# Shaping a nanobody against a Streptomyces DUF6415 protein

Our target was a DUF6415 family natural product biosynthesis protein from Streptomyces, possibly a single domain of it. The site was a mostly helical surface, where leucines, alanines and tyrosines lay among several arginines.

Here is the target: MSARETDTTAQPDSLTELIEEGLAAAGILPTHHRVDQLDKQLRVEMDRLLPVVQAQADRLNKGTPDWYLQQRVIDSARRTLQDGPGDGLRSAAMQVRELALQCAALARYADLPGDSQ

And here is the starting nanobody, our binder: EVQLVESGGGLVQPGGSLRLSCAASGRTFSIIYMAWFRQAPGQEREFVAGIDVSGGSTLYADSVRGRFTNSRDNSKNTLYLQMNSLRAEDTAVYYCAALAYDSSLRRFILGLKDYWGQGTLVTVSS

Structure prediction before any mutation:
Amino acid sequence: MSARETDTTAQPDSLTELIEEGLAAAGILPTHHRVDQLDKQLRVEMDRLLPVVQAQADRLNKGTPDWYLQQRVIDSARRTLQDGPGDGLRSAAMQVRELALQCAALARYADLPGDSQ
Amino acid sequence: EVQLVESGGGLVQPGGSLRLSCAASGRTFSIIYMAWFRQAPGQEREFVAGIDVSGGSTLYADSVRGRFTNSRDNSKNTLYLQMNSLRAEDTAVYYCAALAYDSSLRRFILGLKDYWGQGTLVTVSS
């Protein structure tokens, strides 16, 4: 539907819709082509978000809860990015869901207030 | 909604051991990571140990490395902290924290939250 395509490609919440579709991929299996698209798009967004969250975390006082929580999310996302797509449609969709979870975690911390110090 | 419940705190002599548990419960959720923090009176909450669910990596604060062991039972969504060779400086309220996605909420940003338990008191005293 045109409205859904417009919502997917436009406006400030296109990242939100990408992540939500990725989270749903293991439930209602998309086509193989769409799984490949989601995988690539999620990795692009994670590559964009990682330096943002890392720069924010680097400005926090080390040893505080906020610092450790953000470092854990960063480290987890980097490890997930090292994994390749799975074989077969279900396995690839499960990897897309994992990418979406990590992307959501990065996006959550990227939206937090900047350096409080 | 995800709930974290800590247990296993108590009074122990220096050199003793305790095992803390943090059980995560709720209807529809996925945990991204879990960690232990602690807060001594008059001090800020500090990191103790954490475990990545997605990456399987364990990290420890320098002050507890070699004495504390973090582990997880994936079948029960339970995080454990085995604390050995306890010292007076380990006295604190220990908190479990998790980053988890609650799929009962409509949008991913509303469904992904940091959760904290109520804490369990560990007192190391001779």
């Amino acid at each position: 539907m045109s409205a859904r395509e417009t919502d997917t490609t436009a406006q400030p919440d296109s990242l939100t819709e990408l992540i939500e579709e990725g989270l749903a991929a293991a439930g209602i299996l998309p086509t193989h082509h769409r799984v490949d698209q989601l995988d690539k798009q999620l990795r692009v967004e994670m590559d964009r978000l990682l330096p943002v969250v890392q720069a924010q975390a680097d400005r926090l006082n080390k040893g505080t809860p906020d610092w450790y929580l953000q470092q854990r999310v960063i480290d987890s996302a980097r490890r997930t990015l090292q994994d390749g797509p799975g074989d077969g449609l279900r396995s690839a969709a499960m990897q897309v869901r994992e990418l979406a979870l990590q992307c959501a975690a990065l996006a959550r911390y990227a939206d937090l207030p900047g350096d409080s110090q | 909604e995800v709930q974290l419940v800590e247990s296993g705190g108590g009074l122990v002599q220096p050199g003793g051991s305790l095992r803390l548990s943090c059980a995560a419960s709720g209807r529809t959720f996925s945990i991204i990571y879990m960690a232990w923090f602690r807060q001594a009176p008059g001090q800020e909450r500090e990191f103790v140990a954490g475990i990545d669910v997605s990456g399987g990596s364990t990290l420890y604060a320098d002050s507890v490395r070699g004495r504390f062991t973090n582990s997880r039972d994936n079948s029960k969504n339970t995080l454990y902290l085995q604390m050995n060779s306890l010292r007076a400086e380990d006295t604190a309220v220990y908190y479990c924290a998790a980053l988890a996605y609650d799929s009962s909420l409509r949008r991913f940003i509303l469904g992904l939250k940091d959760y904290w338990g109520q804490g369990t008191l560990v007192t190391v005293s001779s």

Every structure and binding outcome here was computed by a prediction model, and none was measured. Residues are numbered sequentially along each chain, without an antibody numbering scheme. Each design was made from the best one so far, which I'll call the parent sequence.

## CDR3 and the target's C-terminal helix

Let's begin with D114Y. The binder's Asp114 formed a salt bridge with target Arg108 and a hydrogen bond with Tyr109. With D114Y installed, the nanobody was predicted to bind about equally well, so aspartate stayed. The tyrosine kept that hydrogen bond and lay against target Leu69 and Tyr109. This packing may have offset losing both the salt bridge and a hydrogen bond from binder Ser30 to target Arg97.

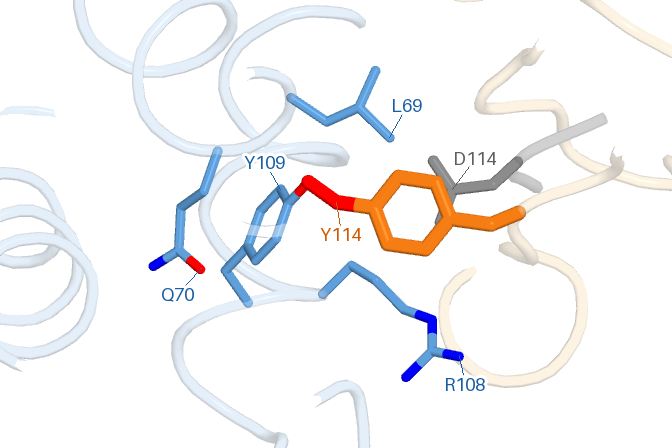
D114Y, with the old side chain in gray, the new one in orange, and target Leu69, Gln70, Arg108 and Tyr109 in blue. Only one of the repeated predictions is pictured each time, with dashes for its possible hydrogen bonds; the text counts only contacts that most of the models share.

L99I changed a binder leucine that rested on target Ala105. The modeled complex suggested essentially unchanged binding, and the parent sequence stood. Isoleucine met target Leu69 and Tyr109 instead, apparently trading one hydrophobic contact for comparable ones.

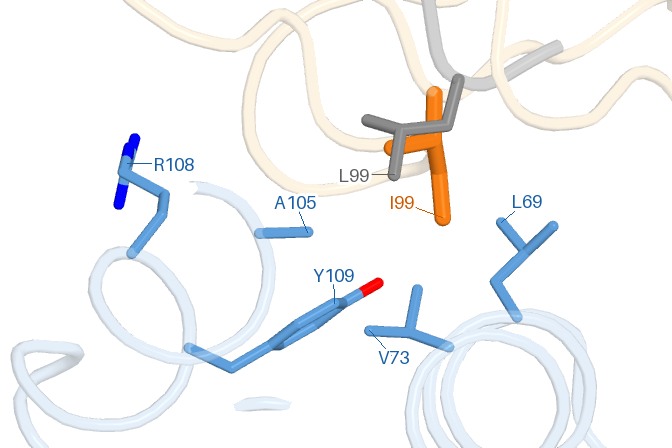
L99I beside target Leu69, Ala105 and Tyr109.

The next design combined I51T, L99G and L112V. Binder Ile51 grazed target Arg72, Leu99 met Ala105, and Leu112 covered Ala104, Ala105 and Arg108, with a backbone hydrogen bond to that arginine. The prediction for this trio: unfavorable, and it was dropped. The nanobody could not be placed reliably, leaving no new contacts to interpret. Shrinking three hydrophobic side chains may have removed too much packing.

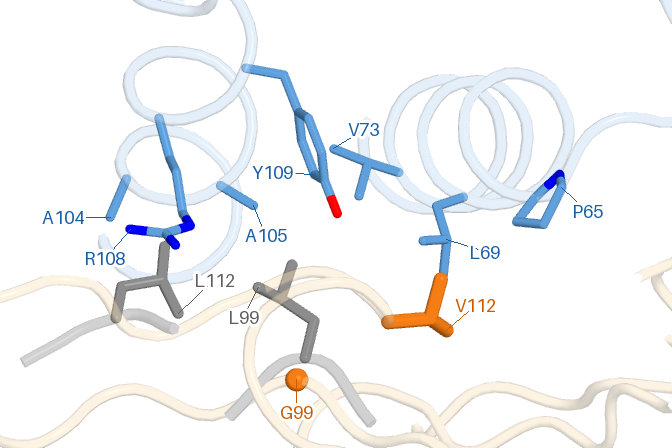
L112V and L99G laid onto the earlier design's pose, near target Leu69, Ala104, Ala105 and Arg108.

K113Y replaced a binder lysine that only brushed target Arg108. With this substitution, the nanobody was expected to be a poorer binder, so lysine remained. The variant's position on the target was uncertain, and lysine's faint contact did not explain the loss.

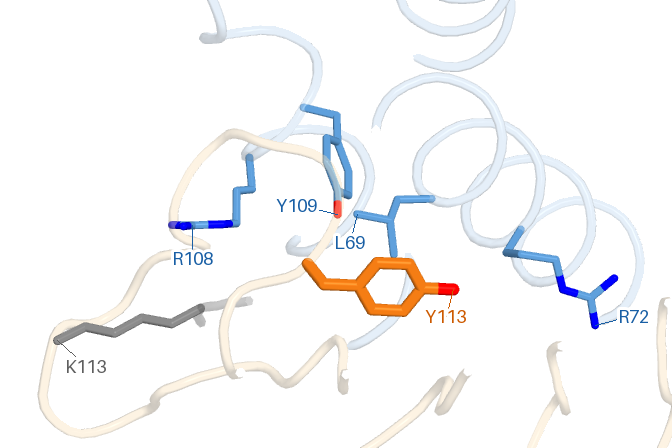
K113Y laid onto the earlier design's pose, near target Leu69, Arg72, Arg108 and Tyr109.

L112I returned to the binder leucine over target Ala104, Ala105 and Arg108. The model suggested tighter binding, and this became the parent sequence. Isoleucine retained Ala104, Arg108 and the backbone hydrogen bond. Elsewhere, binder Ile109 reached target Asp111, while binder Asp114 lost its salt bridge. The two isomers differ only in branching, so shape probably mattered against this alanine-rich stretch of helix.

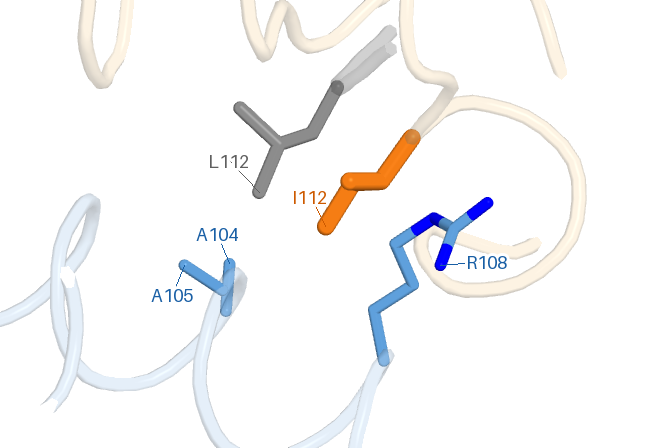
L112I against target Ala104, Ala105 and Arg108.

## CDR3 and the target's N-terminal helix

F108P replaced a binder phenylalanine that spanned target Leu15, Thr16, Ile19, Ala104 and Ala107. The computed effect on binding: favorable, and proline was carried forward. It sat against target Thr16, Ile19 and Glu20. Binder Ile109 exchanged target Asp111 for Ile19 and Ala107, and binder Ser30 gained contact with Leu101. Proline restricts the backbone, so it may have settled the loop while its neighbor took over hydrophobic surface that the phenylalanine had vacated.

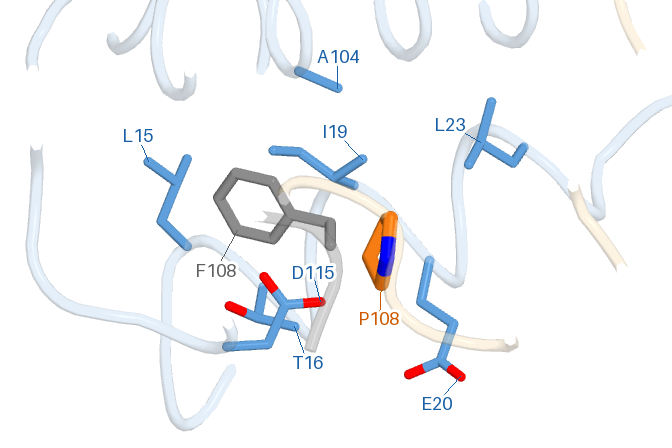
F108P among target Leu15, Thr16, Ile19, Glu20 and Ala104.

## Around CDR1 and CDR2

L59I altered a CDR2 leucine that skimmed target Arg72. With isoleucine installed, the design was predicted to be an equivalent binder, and it was not adopted. The new side chain made fuller contact with Arg72, but either isomer seemed adequate beside the arginine's hydrocarbon stem.

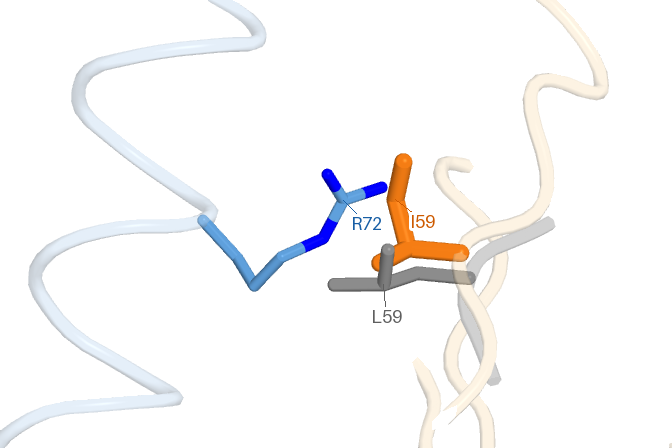
L59I next to target Arg72.

Then came I32L, S54W and G55D together. Binder Ile32 lightly touched target Leu101 and Ala105, Ser54 lay against Glu98, and Gly55 had no consistent partner. The modeled complex pointed to tighter binding, and all three entered the parent sequence. Leu32 settled onto target Leu101, Trp54 stretched across Gln95 and Glu98, and Asp55 formed a salt bridge with Arg79. Binder Asp114 also gained contact with target Leu69. Better hydrophobic fit, a broad aromatic surface and a complementary charge could each have helped, but this design could not separate them.

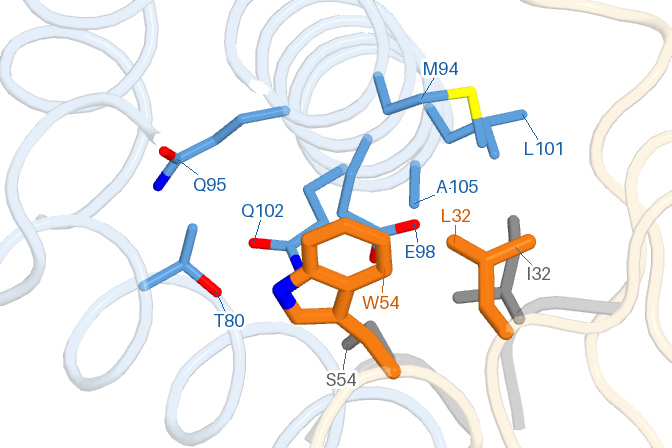
S54W and I32L near target Gln95, Glu98, Leu101 and Ala105.

Another design joined S30G, D52N and P108V. Binder Ser30 hydrogen-bonded to target Arg97 and touched Leu101, Asp52 paired with Arg79, and Pro108 met Thr16, Ile19 and Glu20. The predicted result: strongly unfavorable, so none was kept. Gly30 had no lasting contact, Asn52 traded the salt bridge for a hydrogen bond to target Ser76, and Val108 retained only Glu20. All three loops lost something, which may explain the size of the drop.

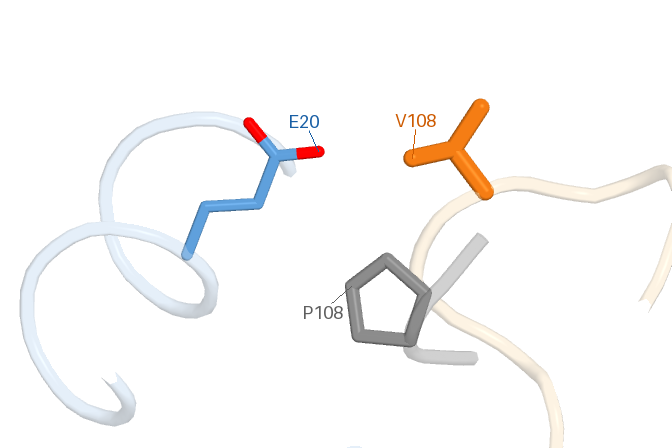
P108V near target Glu20, with the old binder laid onto the new pose.

S30Q, L32N and L59E also arrived together. Binder Ser30 engaged target Arg97 and Leu101, Leu32 shared Leu101, and Leu59 leaned on Arg72. With these installed, the nanobody was predicted to be a far inferior binder, and the design was set aside. The pose shifted, leaving Gln30, Asn32 and Glu59 in only glancing contact with target Arg97, Ser76 and Tyr68, respectively. Binder Leu99 gained target Leu69, but Pro108 lost Thr16 and Ile112 lost its packing against Arg108. Making two leucines polar was plausibly costly, though no single substitution could be blamed.

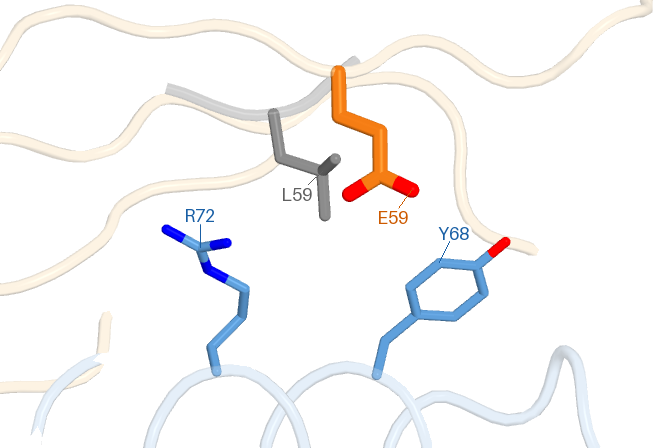
L59E beside target Tyr68 and Arg72.

## CDR3 near the target's tail

L110G removed a binder side chain that lay against target Arg108 and Asp115. The model suggested looser binding, so leucine stayed. Glycine made no persistent contact, binder Ile109 lost target Ile19, and binder Asp114 lost Leu69. Lost packing and a more flexible backbone may have unsettled the loop well beyond the substituted position.

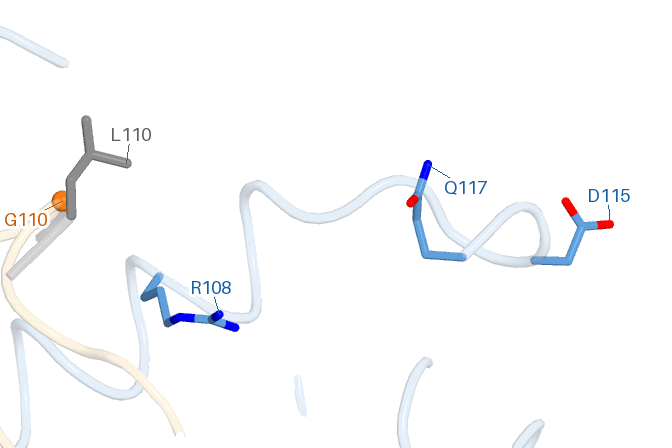
L110G near target Arg108, Asp115 and Gln117.

## CDR1 across the helices

Y33F removed the hydroxyl from a binder tyrosine resting on target Leu69 and Arg72. The computed effect: essentially none, and tyrosine remained. Phenylalanine kept both contacts and added target Tyr68, suggesting that the ring did the useful work in this parent sequence.

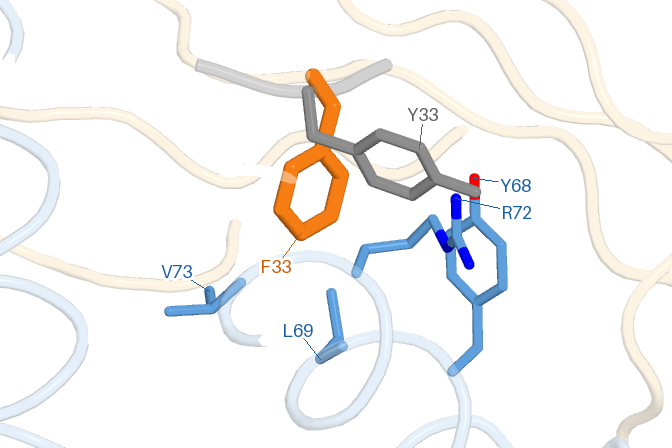
Y33F among target Tyr68, Leu69, Arg72 and Val73.

S30A also removed a hydroxyl, from the binder serine that hydrogen-bonded to target Arg97 and touched Leu101. With alanine in place, the nanobody was expected to bind less well, so serine stayed. Alanine merely brushed Arg97. This hydroxyl probably did matter, since a methyl group cannot accept a hydrogen bond from arginine. That reading also fitted the earlier designs carrying glycine or glutamine here, both of which lacked the bond.

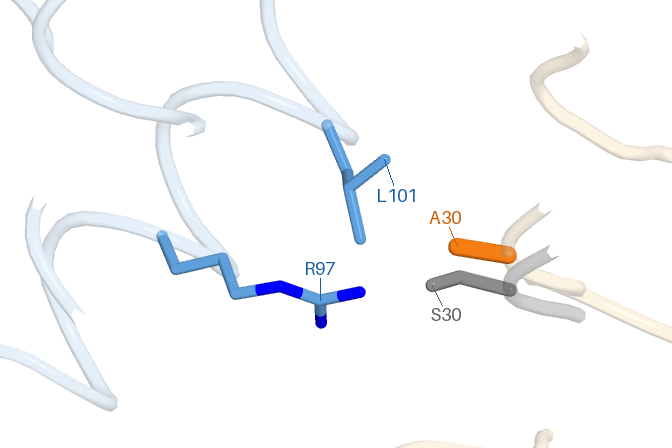
S30A beside target Arg97 and Leu101.

## The rim of the interface

S57G, Y101R and R107L came as a set. Binder Ser57 grazed target Arg72 and Arg79, Tyr101 lay on Leu23 and Leu101, and Arg107 formed a salt bridge with Asp115. The modeled complex indicated weaker binding, and the parent sequence stood. Gly57 still grazed target Arg72, Arg101 kept both leucines, and Leu107 had no regular partner, although binder Ile109 gained Ala104. The lost salt bridge was one candidate cause, and a new charge beside two leucines was another.

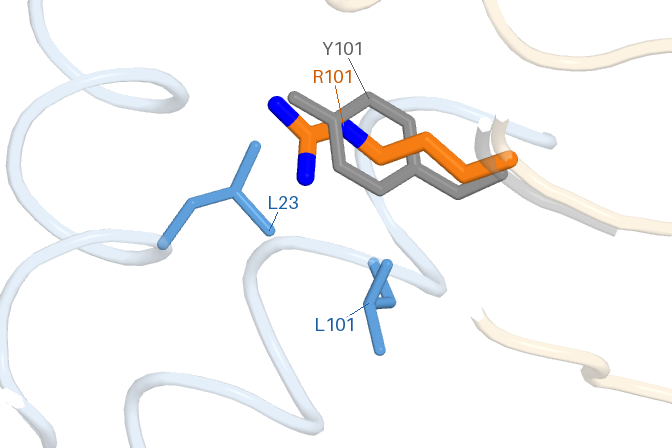
Y101R against target Leu23 and Leu101.

R107L then appeared alone, replacing the binder arginine paired with target Asp115. The prediction for this substitution: unfavorable, so arginine was retained. Leucine only just reached target Thr16, and a new contact between binder Pro108 and target Leu23 did not compensate. The charge pair therefore seemed useful, and its loss could have accounted for the preceding result too.

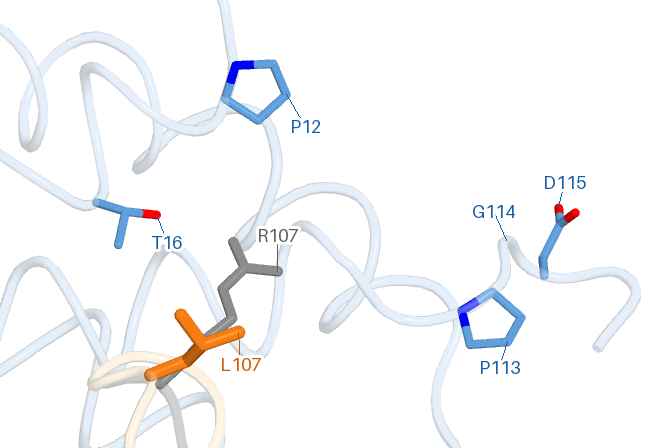
R107L near target Pro12, Thr16 and Asp115.

## The middle of the interface

L32K changed the CDR1 leucine seated on target Leu101. With lysine installed, the design was predicted to be a much poorer binder, and it was discarded. Its positive charge ended up near target Arg79, and the pose shifted. Binder Tyr33, Ala35 and Phe47 found new contacts, but Ser30 lost its bond to target Arg97, and Ile109 left Ile19 and Arg108. Lost hydrophobic packing and repulsion between like charges probably both contributed.

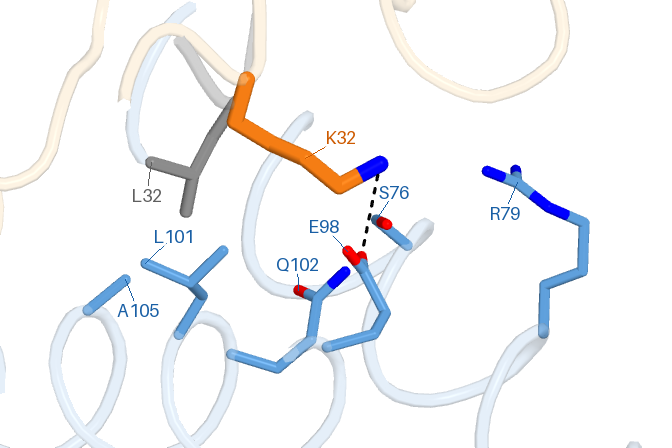
L32K among target Ser76, Arg79, Glu98 and Leu101.

L99W replaced the CDR3 leucine that by then rested on target Tyr109. The model suggested far looser binding, and leucine stayed. Tryptophan contacted target Pro65, Tyr68 and Leu69 in a shifted pose. Binder Met34, Ala35 and Phe37 gained contacts, while Ser30 lost target Arg97, Arg45 lost Pro65, and Tyr101 lost Leu23. Since isoleucine had been tolerated here earlier, the likely problem was bulk: the large ring seemed to fit only by displacing the nanobody.

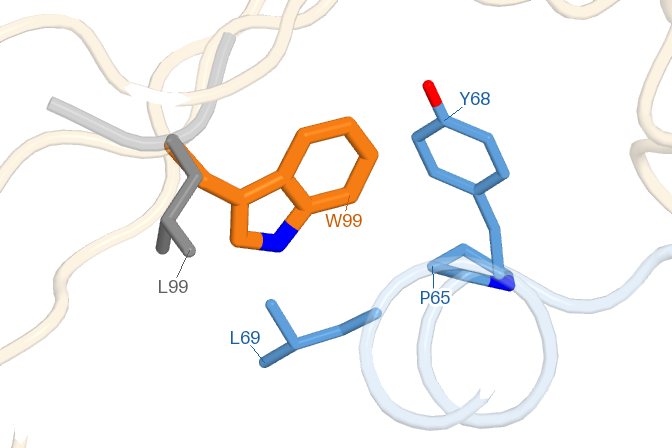
L99W near target Pro65, Tyr68 and Leu69, with the old binder laid onto the new pose.

## The whole interface

The best design carried I32L, S54W, G55D, F108P and L112I. It was predicted to bind far better than the starting nanobody, and its interface was modeled with confidence.

Here is its sequence: EVQLVESGGGLVQPGGSLRLSCAASGRTFSILYMAWFRQAPGQEREFVAGIDVWDGSTLYADSVRGRFTNSRDNSKNTLYLQMNSLRAEDTAVYYCAALAYDSSLRRPILGIKDYWGQGTLVTVSS

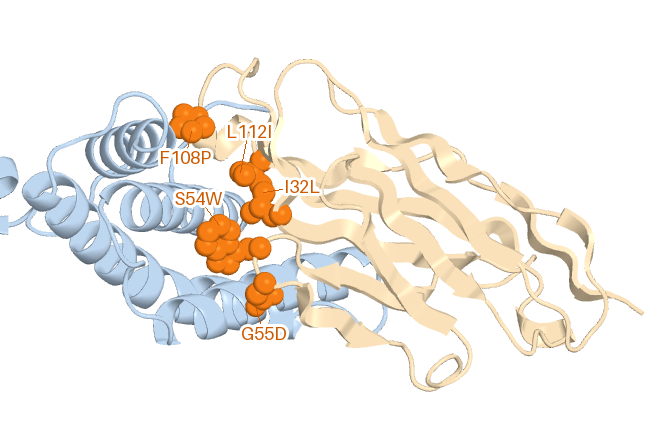
The whole final complex, with the target in pale blue, the binder in pale orange, and side chains that differ from the start as orange spheres.

So what did this target want from a binder? The predictions favored medium-sized hydrophobic side chains on its helices: binder Leu32 on target Leu101, leucine or isoleucine at 99 near Tyr109, and Ile112 over Ala104, Ala105 and Arg108. They favored proline at binder position 108, with Ile109 and Leu110 extending the packing. Either tyrosine or phenylalanine served at 33, while framework Phe37, Arg45, Phe47 and Trp116 covered the patch formed by target Pro65 and Tyr68.

Around that core, the predictions favored matched polar partners: binder Ser30 for target Arg97, and binder Arg107 for target Asp115. The best design also set Asp52 and Asp55 against target Arg79, and Trp54 over Gln95 and Glu98, although those binder positions were only changed in combination.

What the predictions argued against was trimming binder Ser30 or Leu110, removing the charge at 107, placing tyrosine at 113 and, most strongly among single substitutions, putting a positive charge at 32 or a bulky ring at 99.